Designing a minibinder against a type 1 glutamine amidotransferase

The site on this type 1 glutamine amidotransferase from Deferribacterales poses a problem of mixed chemistry. Aromatic and aliphatic side chains lie among polar and charged ones, mostly on loops, so a binder has to cover greasy surface without leaving buried polar groups unpaired.

Target sequence: MKIIISDNNDSFTHNLAHLVFRVSGFEPEVIPWMKLEQSKLPEAGHLFISPGPGCPAEYPLYSFITALHIPVTGICLGMQILNEIHGGQTMRAPEPVHGKTDTIIWQNNSYTVARYHSLYCGSVAECFDITAENTEGLPMIIRHKTKPFTGFQFHPESFLTEKGEEFIRYALAK

Starting binder, 73 residues: DIEYLKNKVAEYAGKEYLLKDLAKKLGLSSEKNSESILYIAEELGYIIREDFNIILKEEDGKYYITIKRKEDN

Structure prediction before any mutation:
């Protein structure tokens, strides 16, 4: 299986690649987002969209993803991009980030996850289900209703995230 | 100063350090547990993200950091 990580100028892309390799057994190819070759993506087994600075509007190249049929997973900024290209909206969080972690309820269990962002998905596109929220009701995991597209608003690759491998396994299992 | 920190980081790029030791060298001391030191590493990563990648590794309860300069496009 060919796994591609599109790097949005993140500092921890290696940690994401290592986590994906540990879970899947396949070494991801890390490609800077501006060098992503769209014509070769339909042959990939999975596309990961990394965290990164700024907001989705700064990354217009990703609009082509709505035409893909391969699995796609967005991390932090990548979730916001997936949501916005499908009609959702990114907003500034109501409160400044006051910690390094948050609590989510996922599959009837509580998890501590790494959270560093001032932006969140203020409206989630109708084609996605919200499969996890934090305790304040912010969307933390989204899943496309008909396509194998998954978003995480937190950092599975962070050592501050409990059981990061389980979230990546979920994205890979589609 | 962000530019000062970026220039300081370049002096240590390419080698693996104990995270606590590199944090002290950069003037980013931690007064708390290992969770606080991980936060320092992630804040550093955010600050230097345009020019550097960070590799964090855990081994035997210790955290190690390697800072690598990003390749030119």
């Amino acid at each position: 299986m060919k796994i591609i990580i599109s790097d949005n100028n993140d500092s921890f892309t290696h940690n994401l690649a290592h986590l994906v390799f540990r879970v899947s057994g396949f070494e991801p190819e890390v490609i800077p987002w501006m060098k992503l070759e769209q014509s070769k993506l339909p042959e990939a087994g999975h596309l990961f969209i990394s965290p990164g600075p700024g907001c989705p509007a700064e990354y217009p190249l990703y609009s082509f993803i709505t035409a893909l049929h391969i699995p796609v997973t967005g991390i932090c900024l990548g979730m916001q991009i997936l949501n916005e290209i499908h009609g959702g909206q990114t907003m500034r969080a109501p409160e400044p980030v006051h910690g390094k972690t948050d609590t989510i309820i996922w599959q009837n269990n509580s998890y501590t996850v790494a959270r560093y962002h001032s932006l969140y998905c203020g409206s989630v596109a109708e084609c996605f289900d919200i499969t996890a929220e934090n305790t304040e009701g912010l969307p933390m995991i989204i899943r496309h209703k008909t396509k194998p597209f998954t978003g995480f608003q937190f950092h599975p690759e962070s050592f501050l995230t409990e059981k990061g491998e389980e979230f990546i396994r979920y994205a890979l299992a589609k | 100063d962000i530019e000062y920190l970026k220039n300081k980081v370049a002096e240590y790029a390419g080698k693996e350090y104990l995270l606590k030791d590199l944090a002290k060298k950069l003037g980013l001391s931690s007064e708390k547990n290992s969770e606080s030191i991980l936060y320092i590493a992630e804040e550093l990563g955010y600050i230097i993200r345009e020019d550097f990648n960070i590799i964090l590794k855990e081994e035997d309860g210790k955290y190690y950091i390697t800072i690598k300069r990003k390749e030119d496009n």

All structures and outcomes here were predicted by computation, and none was checked by experiment. The starting binder could not be placed reliably on the target. Each trial modified the best design so far, called the parent sequence, and every substitution was in the binder.

Trial 1. Target binding was examined for Tyr39Val/Arg49Gln/Ile55Leu, and the predicted result was a gain over the starting sequence. A defined complex appeared. In the binder's third helix, Val39 lay against target Leu160, while Gln49 touched Ser11 and Pro53 and made a backbone hydrogen bond to Ser11. Leu55, in the first strand, covered the target's helical residues His14, Asn15 and His18. All three substitutions were carried forward, though their contributions could not be separated.

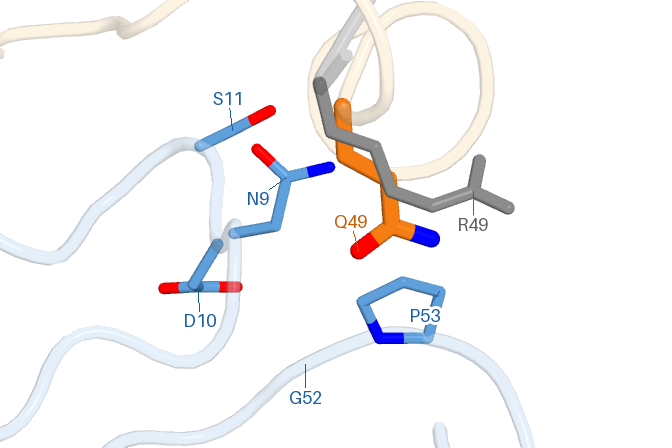
Arg49Gln near target Asp10, Ser11 and Pro53, with the old side chain gray, the new one orange and target residues blue. The close-ups each come from a single predicted structure, whose polar contacts are dashed; the text counts only contacts that most of the models share.

Trial 2. Glu35Asp/Val39Glu/Tyr63Phe was predicted to lower affinity, and the parent sequence stayed. Glu35 had grazed target Leu160, Val39 had rested on it, and Tyr63 in the second strand had met target Phe159. The variant had no dependable placement. A carboxylate beside a leucine may have been costly, but the shortened acid or the lost hydroxyl could also have mattered.

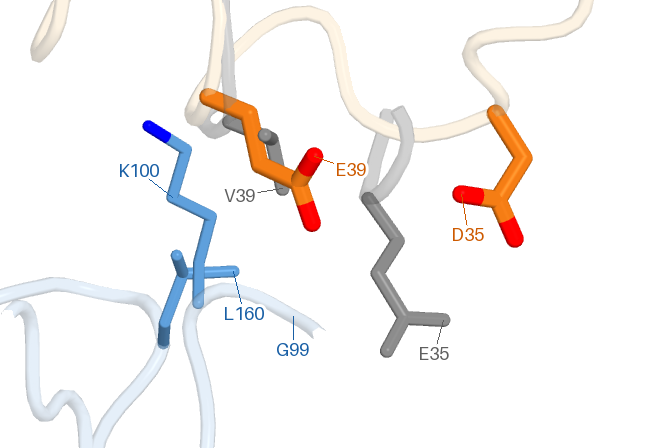
Val39Glu and Glu35Asp with target Gly99, Lys100 and Leu160.

Trial 3. The modelled affinity of Ala41Leu sank far below that of the parent sequence. Ala41, in the third helix, had only brushed target Phe12, and with leucine the complex was no longer well defined. So slight a contact does not explain the loss. The larger side chain perhaps disturbed the binder's own packing.

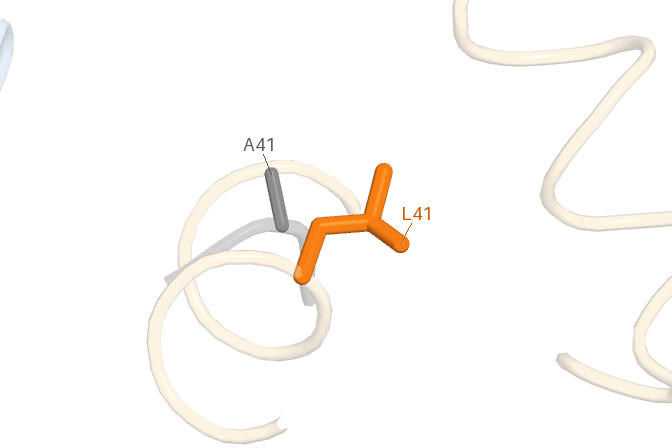
Ala41Leu, with no target residue close enough to be drawn.

Trial 4. Val39Tyr/Gln49Lys/Leu55Ile was expected to worsen binding greatly. It restored two starting residues and the positive charge at position 49, and the binder again lacked a reliable position. The substituted residues had contacted target Leu160, Ser11, Pro53 and the helix around His14. This supported the first set of substitutions as a group without singling out any member.

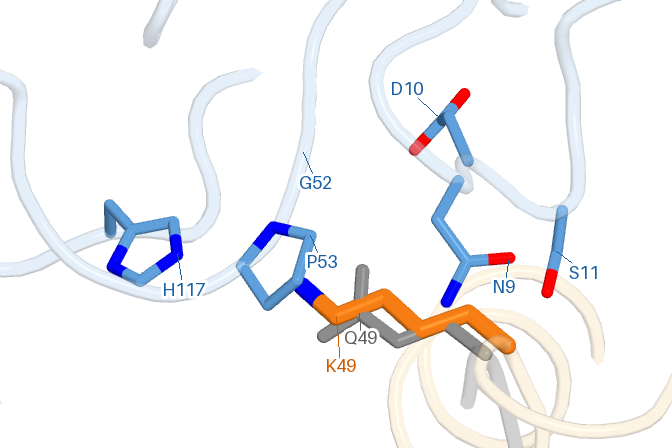
Gln49Lys with target Asp10, Ser11, Pro53 and His117.

Trial 5. Glu43Gln/Glu58Met was computed to bind less strongly than the parent sequence. Glu43, in the third helix, had held no stable target contact, while Glu58 in the first strand had leaned on target Phe159. Removing both negative charges left the docking uncertain. Methionine would ordinarily suit an aromatic neighbor, so the contacts offered no clear explanation.

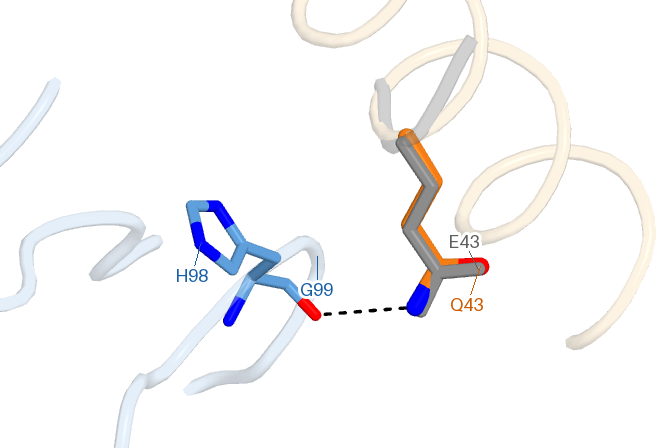
Glu43Gln with target His98 and Gly99.

Trial 6. For Glu42Ala/Lys68Phe, the prediction was a gain over the parent sequence. Glu42, in the third helix, had hydrogen-bonded to target Ser158 and touched Leu160, whereas Ala42 sat against Tyr116. In the second strand, Lys68 had lacked a lasting contact, but Phe68 reached target His14. Two nonpolar contacts with rings may together have outweighed the lost hydrogen bond. Both substitutions were kept.

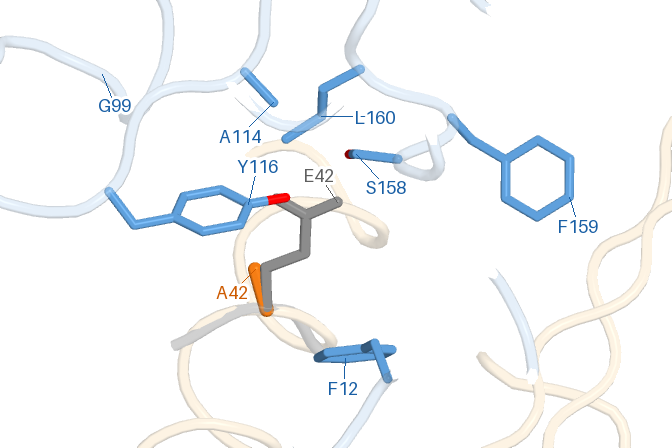
Glu42Ala with target Tyr116, Ser158, Phe159 and Leu160.

Trial 7. Glu43Asp was predicted to enhance affinity and joined the parent sequence. Glutamate had by then come just within reach of target Lys100, but aspartate formed a salt bridge with it. The charge was unchanged, so the shorter, less flexible side chain probably held its carboxylate in a better position. As a lone substitution, it could be credited with the gain.

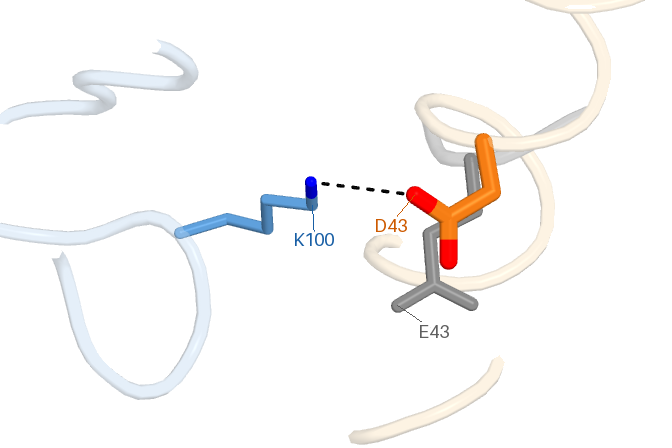
Glu43Asp with target Lys100.

Trial 8. The computed affinity of Ile54Val/Leu55Gln/Lys70His fell far below that of the parent sequence, and no convincing complex remained. Ile54, in the first strand, had paired backbone to backbone with target Ser11 and contacted Phe12. Leu55 had covered His14 and Asn15, and the binder's loop residue Lys70 had hydrogen-bonded to Asn9 and the Asp10 backbone. Valine offered less nonpolar surface, glutamine added polarity, and histidine lacked lysine's reach. Any of these could have contributed.

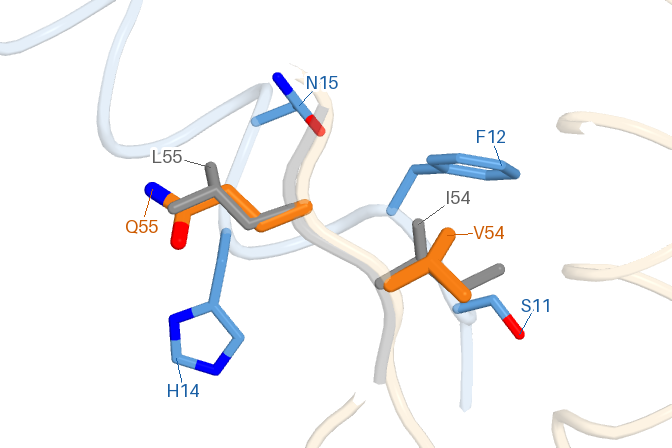
Ile54Val and Leu55Gln laid onto the earlier design's pose, with target Ser11, Phe12, His14 and Asn15.

Trial 9. Leu38Val/Val39Ile/Lys70Gln was expected to weaken binding severely, and it too was dropped. Leu38, in the third helix, had bridged target Phe159 and Leu160. Val39 had come to lie against Lys100, and Lys70 had bonded to Asn9 and Asp10. The variant could not be positioned with confidence. Shortening residue 38 may have opened a gap, although Lys70 was also lost, as in the previous trial.

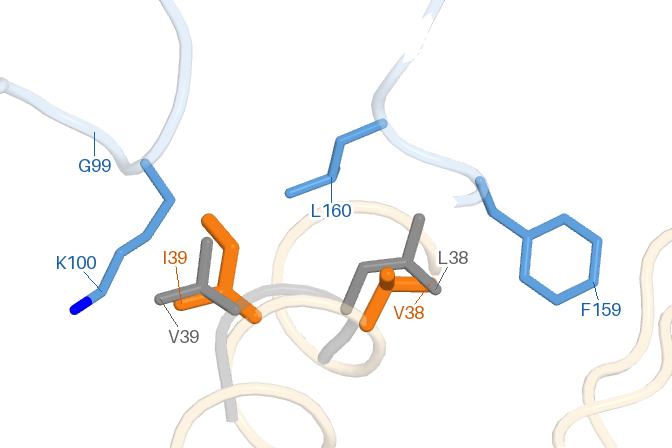
Val39Ile and Leu38Val with target Lys100, Phe159 and Leu160.

Trial 10. Leu55Phe/Leu56Met/Lys57Arg was modelled as binding more strongly than the parent sequence, and all three first-strand substitutions were retained. Phe55 added target His18 to the His14 and Asn15 contacts that leucine had made. Met56, like Leu56, contacted Phe12 and Phe159 and made a backbone hydrogen bond to Asn15. Arg57 only skimmed Phe159, as lysine had. The broader ring at position 55 was a plausible source of the gain, but was not tested alone here.

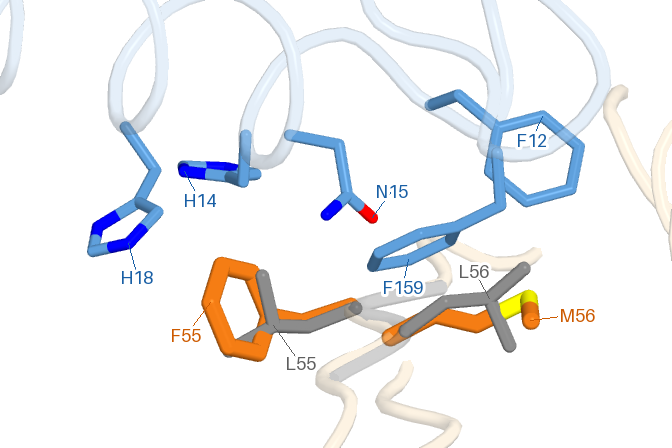
Leu56Met and Leu55Phe with target Phe12, His14, Asn15, His18 and Phe159.

Trial 11. With Met56Leu, the predicted result was near parity with the parent sequence, which kept its methionine. Both residues touched target Phe12 and Phe159 and preserved the backbone bond to Asn15. Either hydrophobic chain apparently fitted, suggesting that the preceding gain came from position 55, position 57 or both.

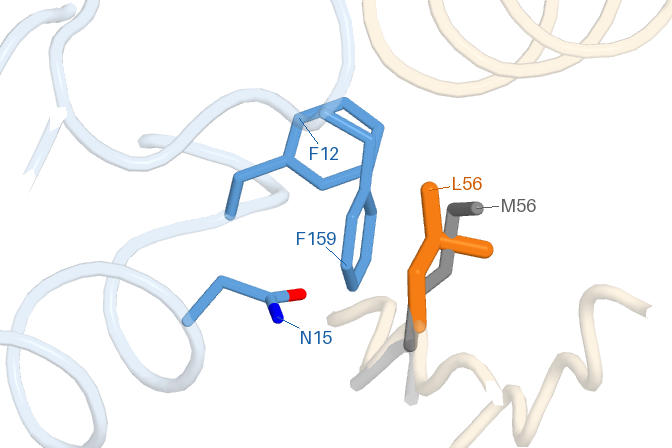
Met56Leu with target Phe12, Asn15 and Phe159.

Trial 12. Ala42Asp/Phe55Lys/Arg57Lys was predicted to lower affinity sharply and gave no trustworthy complex. It put charges where Ala42 had met target Tyr116 and where Phe55 had covered His14, Asn15 and His18. Stripping water from those charges was a likelier cost than the conservative exchange at position 57, which had hardly engaged Phe159.

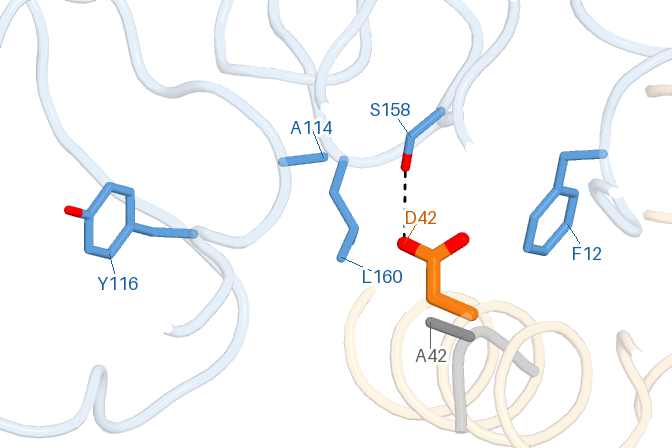
Ala42Asp with target Phe12, Tyr116, Ser158 and Leu160.

Trial 13. The modelled affinity of Val39Thr/Phe55Gln/Met56Val dropped far below that of the parent sequence, and its placement became unreliable. Threonine brought a hydroxyl to the contact with target Lys100, glutamine replaced the ring over the target helix, and valine shortened the chain that had reached Phe12 and Phe159. Reduced nonpolar packing was a reasonable explanation, though no one substitution could be blamed.

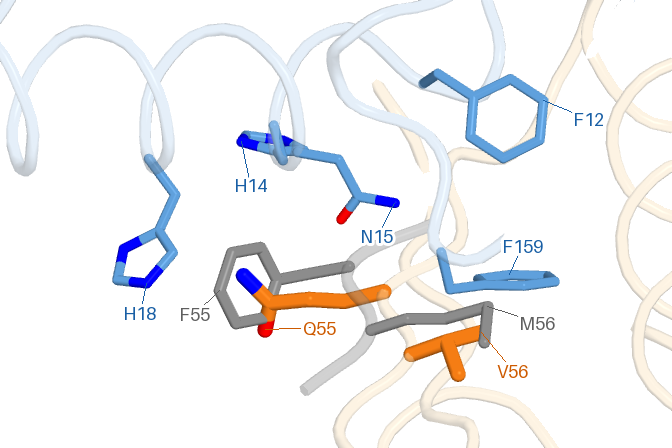
Met56Val and Phe55Gln with target Phe12, His14, Asn15, His18 and Phe159.

Trial 14. Met56His was expected to worsen binding greatly. Methionine had nestled against target Phe12 and Phe159, with its backbone bonded to Asn15, and histidine alone was enough to leave the complex undefined. Since leucine had been tolerated, a rigid, polar ring probably suited this greasy spot poorly.

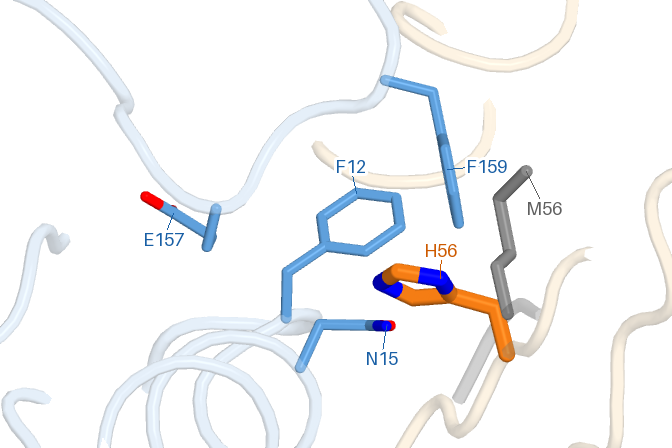
Met56His laid onto the earlier design's pose, with target Phe12, Asn15 and Phe159.

Trial 15. Phe55Ile was computed to bind less strongly than the parent sequence. The binder stayed docked, but isoleucine touched only target His14, giving up Asn15 and His18. Hydrophobicity alone seemed insufficient, because the compact, beta-branched chain did not span the helix as phenylalanine had.

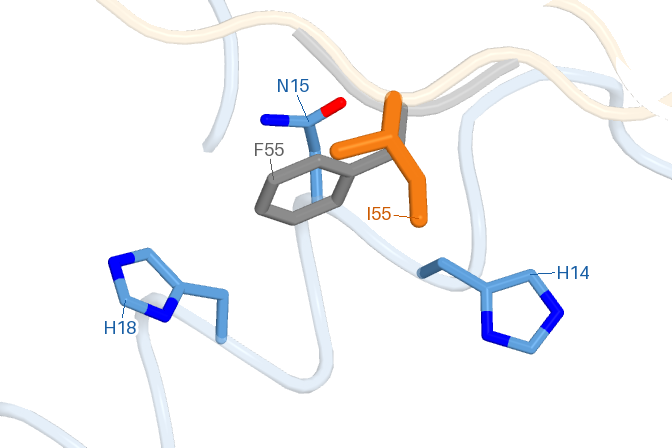
Phe55Ile with target His14, Asn15 and His18.

The best design was the one reached in trial 10, with a confidently modelled interface and far better predicted binding than the start. It carried Tyr39Val/Glu42Ala/Glu43Asp/Arg49Gln/Ile55Phe/Leu56Met/Lys57Arg/Lys68Phe.

Final sequence: DIEYLKNKVAEYAGKEYLLKDLAKKLGLSSEKNSESILVIAADLGYIIQEDFNIFMREEDGKYYITIFRKEDN

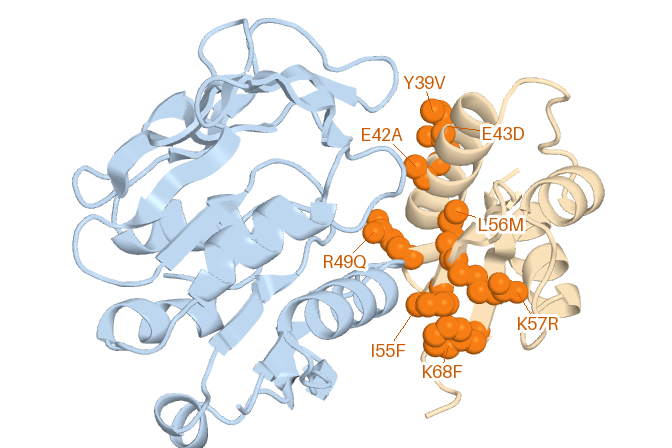
The whole final complex, with the target pale blue, the binder pale orange and side chains that differ from the start as orange spheres.

For this target, the predictions favored a binder strand anchored by backbone hydrogen bonds from Ile54 to target Ser11 and from residue 56 to target Asn15. Single substitutions supported a broad aromatic at binder position 55 over target His14, Asn15 and His18, methionine or leucine at 56 against target Phe12 and Phe159, and aspartate at 43 paired with target Lys100.

Other preferences rested on grouped substitutions and were less certain. On the helix, these were Leu38 against target Phe159 and Leu160, small nonpolar residues at 39 and 42 against Lys100 and Tyr116, and Gln49 against Pro53. Elsewhere, they were Phe68 on target His14, Glu58 and Tyr63 on Phe159, and Lys70 bonding to Asn9 and Asp10. The predictions argued against leucine at binder position 41, isoleucine at 55 and histidine at 56, and more tentatively against polar or charged side chains at 39, 42 and 55.